# Fitting a Helical Minibinder to a VapC Family Toxin

A binder that covers a surface of mixed greasy and charged side chains must shield the first kind from water without leaving the second short of partners. That was the problem posed by a largely helical site on a type II toxin-antitoxin system VapC family toxin from the DPANN group. All structures and binding effects described here were inferred by computation, not observed.

Target sequence: MSVNKIVIDTDIFIDYLRGWPNAKSFFEKIESTHIFFSAVTEAEILSGKECSKPERIKGAFEILSRGTKIPVDNRIAKFSGYLRRTYDVEVVSDAIIAATALVMKAKLITRNLKDFKKIKEISVEAPY

Starting binder, 64 residues: MEILTEEEKDKAFDKLFEAFMELIAAGDISAEKKRKILKLLLKFADDEEITADDFEEYLSEIKQ

Here is the predicted structure of the unmutated complex.
Amino acid sequence: MSVNKIVIDTDIFIDYLRGWPNAKSFFEKIESTHIFFSAVTEAEILSGKECSKPERIKGAFEILSRGTKIPVDNRIAKFSGYLRRTYDVEVVSDAIIAATALVMKAKLITRNLKDFKKIKEISVEAPY
Amino acid sequence: MEILTEEEKDKAFDKLFEAFMELIAAGDISAEKKRKILKLLLKFADDEEITADDFEEYLSEIKQ
Repeated sequence: MSVNKIVIDTDIFIDYLRGWPNAKSFFEKIESTHIFFSAVTEAEILSGKECSKPERIKGAFEILSRGTKIPVDNRIAKFSGYLRRTYDVEVVSDAIIAATALVMKAKLITRNLKDFKKIKEISVEAPY
Repeated sequence: MEILTEEEKDKAFDKLFEAFMELIAAGDISAEKKRKILKLLLKFADDEEITADDFEEYLSEIKQ
């Protein structure tokens, strides 16, 4: 039996923190799946408006604790630069997230298909 | 049995990646060749035990 690996983009966590039912259902559906996320996603979540309210901070740490945080190490940094140059990825955090999916041999879960589907080396899927 | 240390593997990876980016900058490399070399680099990064001979084989494959 193969283990499915997924890397979850920032926007999916934000949807969850906003209380959107589709995001809640998605995280319930994948409860037994190996979940990965980039350290850059944590930075984006903690710097975002959803964490500007004290009552939301605990929820952010709780949902992130369900996944494995992947640091931006030497290989991911280098692949990020390659992907960004090759596909004209405008936002460096997107290139880092894509490179994380590439290195982890994982499917990238994001609502932002337009920006990520152009990156031919990764598999991208919207959860809802 | 000359398995590279983690530091030596990191430096070897830097050299392989440098060779790759030089080929891209030179402009005589097809999109298919770029993806083939990317797969080789991913394989190198994933191998937990790399010897000096393995590194030289990877380097040779990239530069051919």

Each mutant was made from the best design so far, called the parent sequence, and compared with it. Substitutions always refer to the binder.

## 1. D14W

With D14W, the complex was predicted to be more loosely bound. This put a bulky aromatic ring in place of a small acid on binder helix 1. Neither the starting design nor the mutant could be placed reliably on the target, so contacts offered no explanation. The parent sequence was kept.

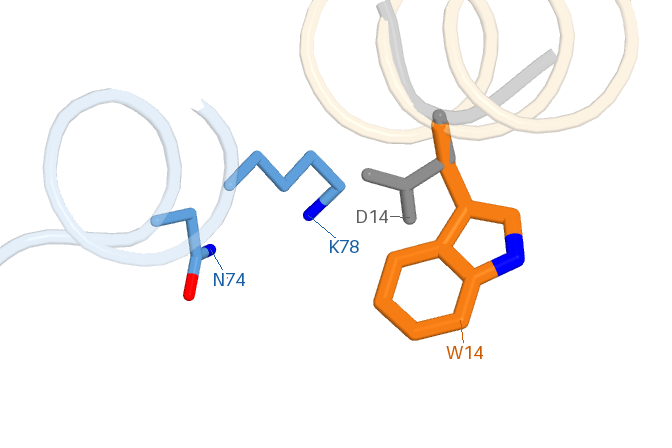
D14W near target N74 and K78, with the old side chain gray, the new one orange and target residues blue. Throughout, dashed lines are the polar contacts of just the one model drawn; the description keeps to bonds found in a majority of the models.

## 2. A31M

The A31M mutant was predicted to bind the target better. A well-defined binding mode emerged, in which the methionine on binder helix 2 rested against target T86 and Y87. Its long, flexible, nonpolar side chain probably reached a surface that alanine could not. A31M was carried forward.

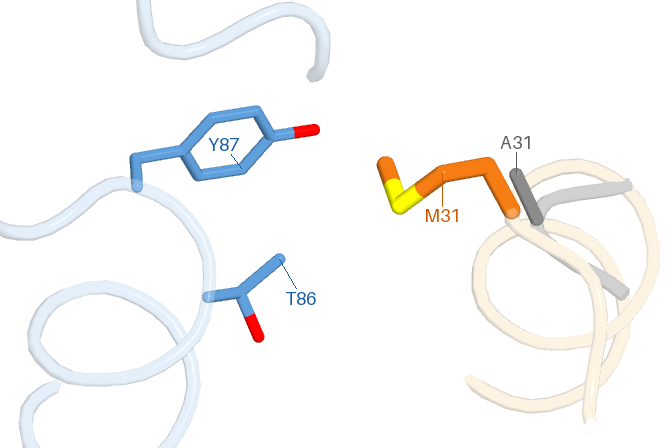
A31M with target T86 and Y87.

## 3. F20Q

For F20Q, computed binding was weakened relative to the parent sequence. Glutamine on helix 1 still lay against target Y82, but a polar amide was probably a poorer partner for that ring than phenylalanine. The interface also shifted: binder F17 and K34 gained contacts, while binder M21, I24 and M31 lost theirs with target R85, Y82 and Y87, respectively. F20 was retained.

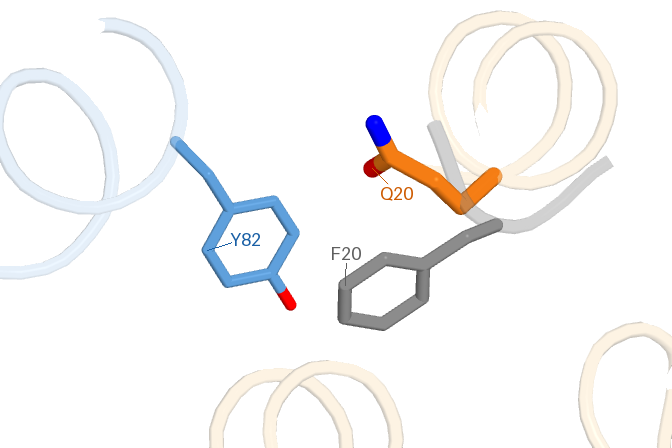
F20Q with target Y82.

## 4. F17I, M21E and K34P

According to the prediction, F17I, M21E and K34P made the binder far worse at holding the target. In the parent sequence, F17 had covered target K78 and F79, M21 had leaned on target R85, and K34 had grazed target Y82. The mutant had no dependable placement. Losing an aromatic ring or putting proline into helix 2 could each have been costly, but the effects were inseparable. The set was discarded.

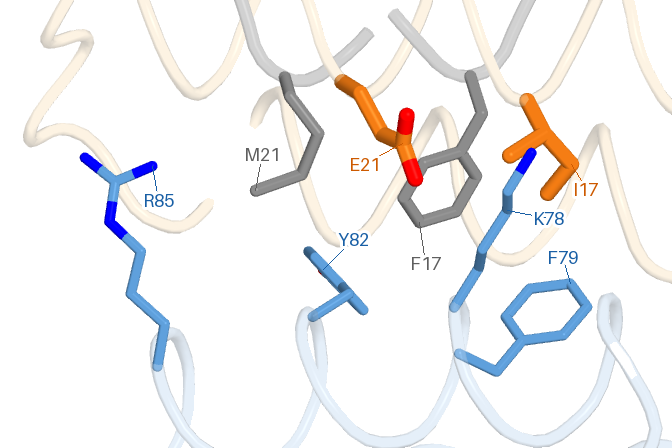
F17I and M21E with target K78, F79, Y82 and R85.

## 5. M31P

With M31P, the modelled complex seemed more loosely bound. Methionine had contacted target T86 and Y87, whereas the proline mutant had no well-defined binding mode. Proline, like the original alanine, presumably lacked the necessary reach, and it also constrains the backbone. M31 stayed.

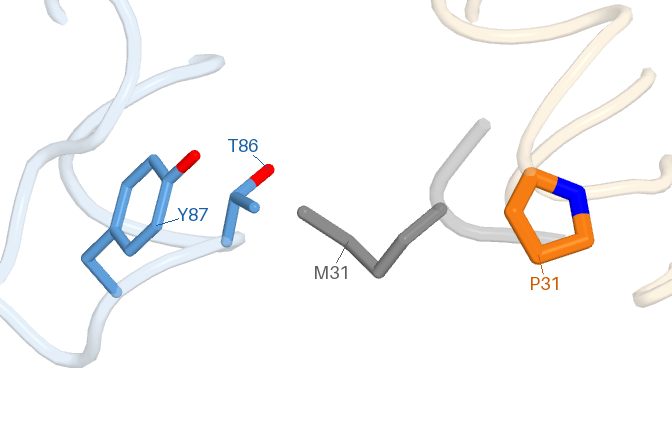
M31P with target T86 and Y87.

## 6. A45G

The A45G mutant was expected to bind better. Alanine on helix 2 had pressed against target R75, while glycine only brushed it. Glycine usually destabilizes helices, so removing the methyl group may have relieved enough crowding to outweigh that cost. A45G joined the parent sequence.

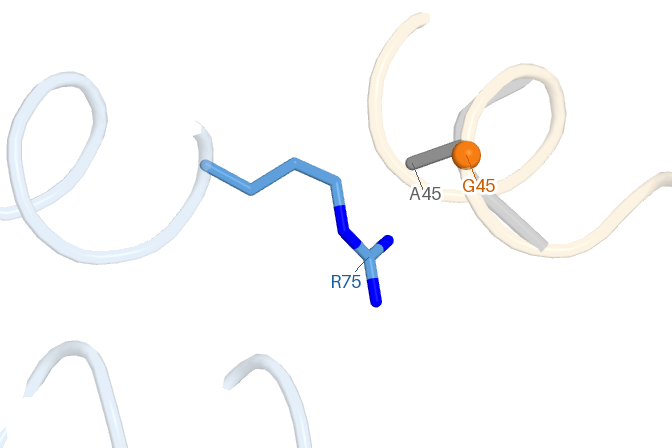
A45G with target R75.

## 7. F13V, L41G and L42V

F13V, L41G and L42V together greatly weakened predicted binding. All three original side chains had met target F79, with F13 also touching target R75 and K78, and L42 reaching target L102 and V103. Once they were shortened, the binder could not be positioned with confidence. The likely cause was a hollowed-out hydrophobic cluster, though no single substitution could be blamed. None was kept.

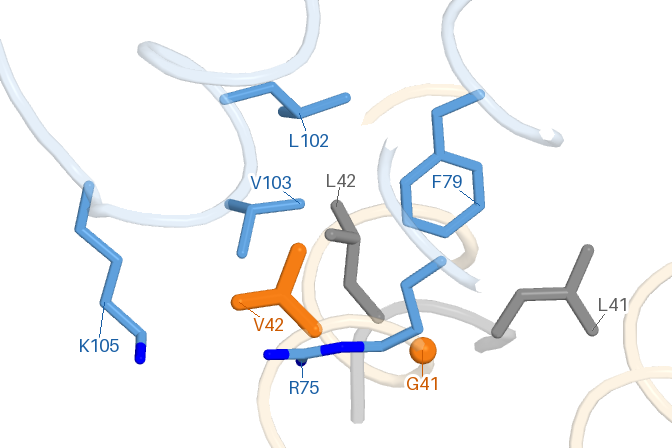
L42V and L41G with target R75, F79, L102, V103 and K105.

## 8. K34Q and L38V

According to the prediction, K34Q and L38V left the binder about as good at holding the target. On helix 2, Q34 only skimmed target Y82 and T86, where lysine had rested on Y82. V38 kept leucine's contacts with target F79, Y82 and L102 but lost E121. Binder R35 exchanged its salt bridge to target E121 for simple contact, and binder D14 gained contact with target K78. These shifts brought no clear benefit, and the parent sequence stood.

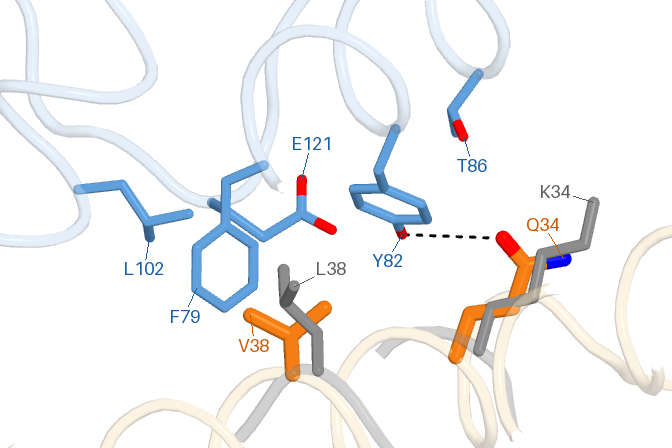
L38V and K34Q with target F79, Y82, T86, L102 and E121.

## 9. D28K

With D28K, the complex was computed to be more loosely bound. Neither residue at this binder loop position contacted the target consistently, but the salt bridge from binder R35 to target E121 gave way to plain contact. Any effect of the charge reversal was probably indirect. D28 was retained.

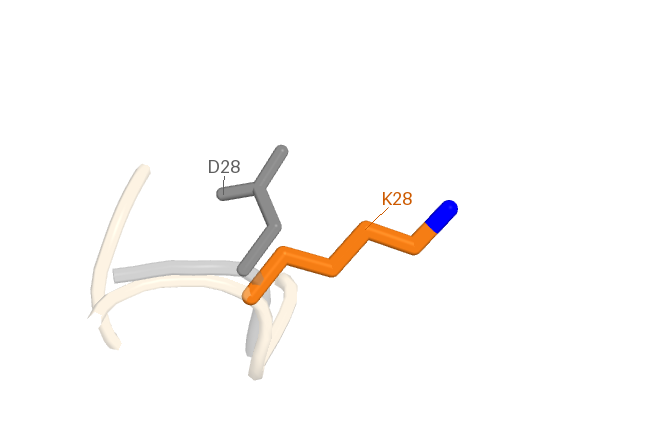
D28K, with no target residue close enough to be drawn.

## 10. M21E, K34Q and L38I

The mutant combining M21E, K34Q and L38I was predicted to bind better. E21 formed a salt bridge with target R85, which methionine had merely touched, and Q34 made a hydrogen bond to target Y82. I38 preserved leucine's contacts with target F79, Y82, L102 and E121. Binder D14 and R35 also added contacts with target K78 and E121, respectively.

Polar pairing beside an intact nonpolar patch plausibly explained the gain, but credit belonged to the set. M21E and K34Q had each appeared earlier, with different companions, without a predicted improvement. All three substitutions were carried forward.

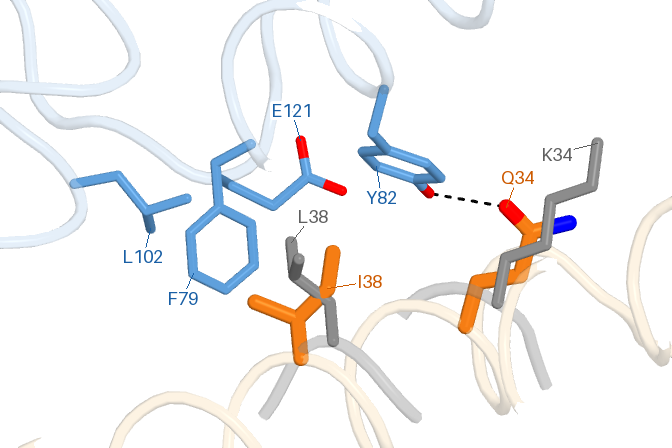
L38I and K34Q with target F79, Y82, L102 and E121.

## 11. F17H, F20E and G45P

For F17H, F20E and G45P, computed binding fell far below that of the parent sequence. F17 had lain against target K78 and F79, F20 against target Y82, and G45 just within reach of target R75. No reliable complex was obtained. Making two nonpolar contacts polar and placing proline in helix 2 were both plausible causes. The set was dropped.

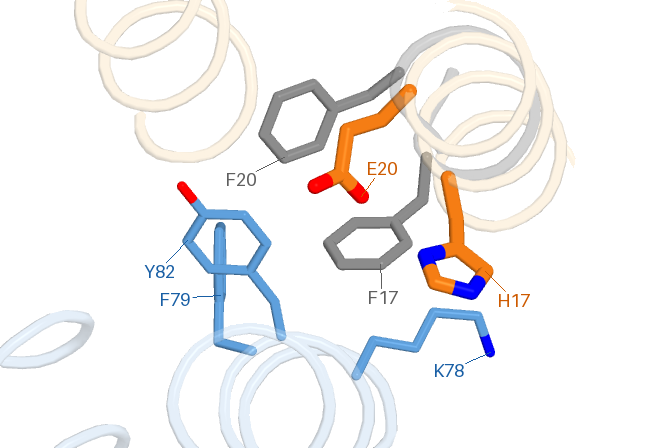
F17H and F20E, laid onto the earlier design's pose, with target K78, F79 and Y82.

## 12. D14S and D54T

According to the prediction, D14S and D54T made the binder better at holding the target. Serine kept the hydrogen bond to target N74 but gave up aspartate's contact and salt bridge with target K78. Position 54, on helix 3, had no lasting target contact before or after. The contacts did not explain the gain, although it suggested that this salt bridge was dispensable. Both substitutions entered the parent sequence.

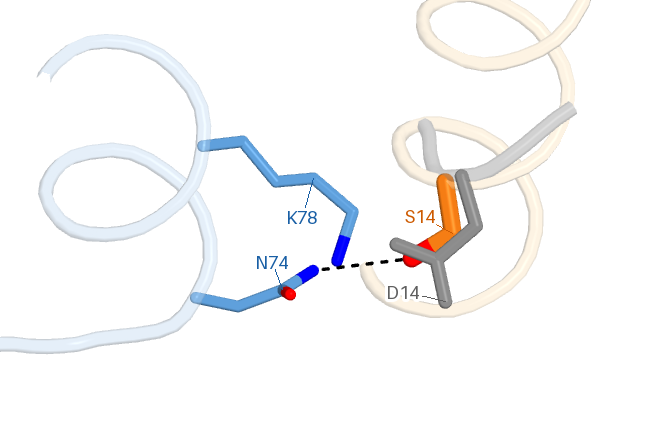
D14S with target N74 and K78.

## 13. E18Q and I38V

With E18Q and I38V, the modelled complex seemed about as tightly bound. Position 18 on helix 1 stayed clear of the target. Valine kept isoleucine's contacts with target F79 and Y82 and traded E121 for L102, while binder F17 gained contact with target Y82. A smaller branched side chain apparently sufficed here. The parent sequence was unchanged.

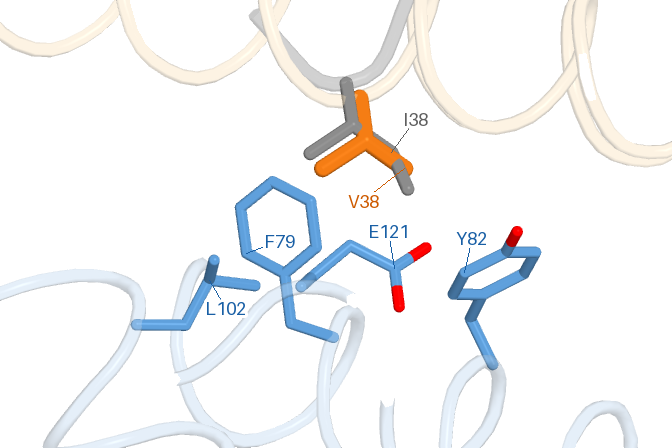
I38V with target F79, Y82, L102 and E121.

## 14. D28K, I38V and K39G

The D28K, I38V and K39G mutant was expected to bind about the same. V38 again traded target E121 for L102, binder F17 again reached target Y82, and positions 28 and 39 made no persistent target contact. The earlier penalty for D28K was not evident, so it may have depended on the surrounding sequence. None of the three was adopted.

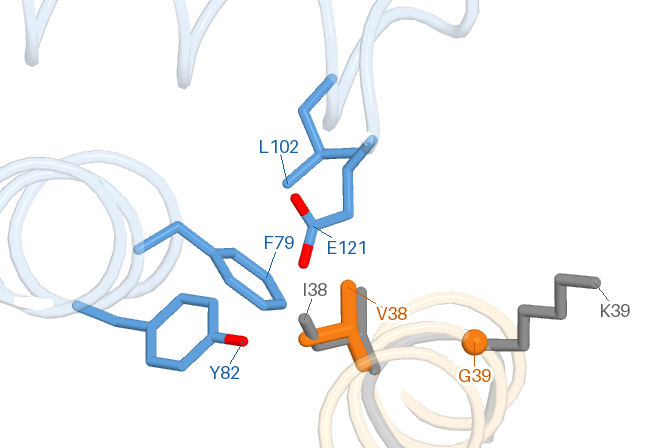
I38V and K39G with target F79, Y82, L102 and E121.

## 15. K36E

For K36E, predicted binding was essentially unchanged. Neither lysine nor glutamate at this helix 2 position engaged the target consistently, which probably explained why reversing the charge mattered so little. K36 stayed.

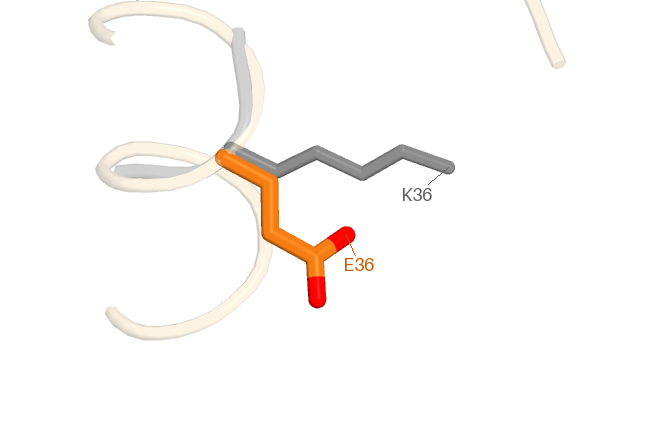
K36E, with no target residue near enough to be shown.

## 16. D10S, F13Y and D46Q

According to the prediction, D10S, F13Y and D46Q made the binder far worse at holding the target. On helix 1, S10 still hydrogen-bonded to target N74, and Y13 kept target R75 and K78 but lost F79. On helix 2, D46 had formed salt bridges with target R75 and K105, whereas neutral Q46 made only a hydrogen bond to K105. The lost aromatic contact and charge pairs were the likeliest causes, in unknown proportions. The set was rejected.

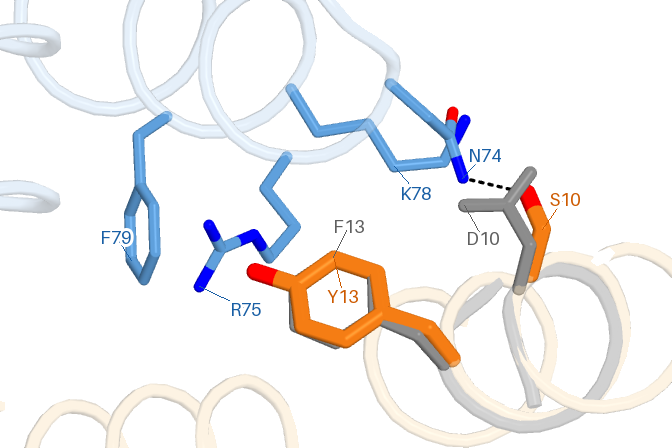
F13Y and D10S with target N74, R75, K78 and F79.

## 17. F20V, E21W and L41Y

With F20V, E21W and L41Y, the complex was predicted to be far more loosely bound, and its arrangement became uncertain. The substitutions removed the ring beside target Y82, removed the acid paired with target R85, and enlarged the side chain facing target F79. Any of these could have spoiled the fit, and the parent sequence was kept.

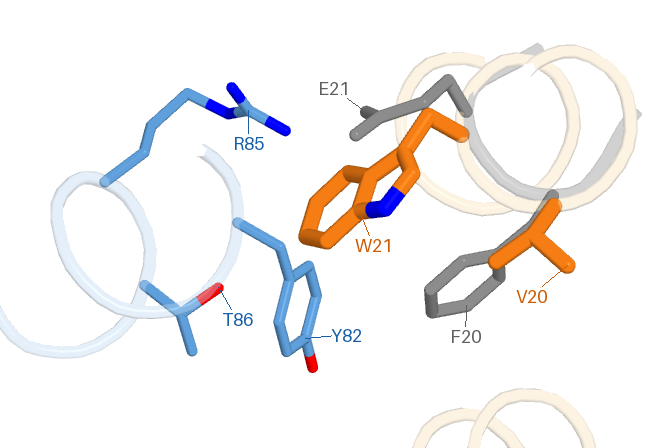
E21W and F20V, laid onto the earlier design's pose, with target Y82, R85 and T86.

## What the predictions favored

The best design was mutant 12, carrying D14S, M21E, A31M, K34Q, L38I, A45G and D54T. It had a confidently modelled interface and far better predicted binding than the start.

Final binder: MEILTEEEKDKAFSKLFEAFEELIAAGDISMEKQRKIIKLLLKFGDDEEITADTFEEYLSEIKQ

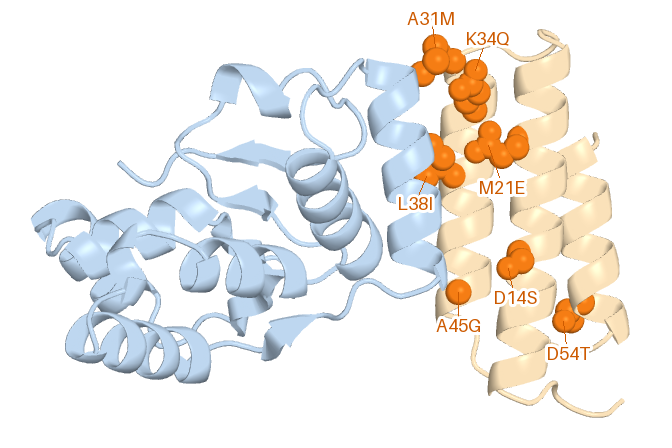
The final complex, with the target pale blue, the binder pale orange and side chains that differ from the start as orange spheres.

The predictions favored a nonpolar core around target F79 and Y82, supplied by binder F13, F17 and F20 together with aliphatic I24, I38, L41 and L42. Position 38 also tolerated valine. Two substitutions were supported individually: a long nonpolar methionine at binder position 31, beside target T86, and glycine at position 45, beside target R75.

Around that core, the favored design placed acids against the target's bases, E21 against R85 and D46 against R75 and K105. Binder D10 and S14 hydrogen-bonded to target N74, and binder Q34 to target Y82. The predictions argued against shrinking the core side chains, making them polar, or introducing proline into helix 2, although much of that evidence came from combined substitutions.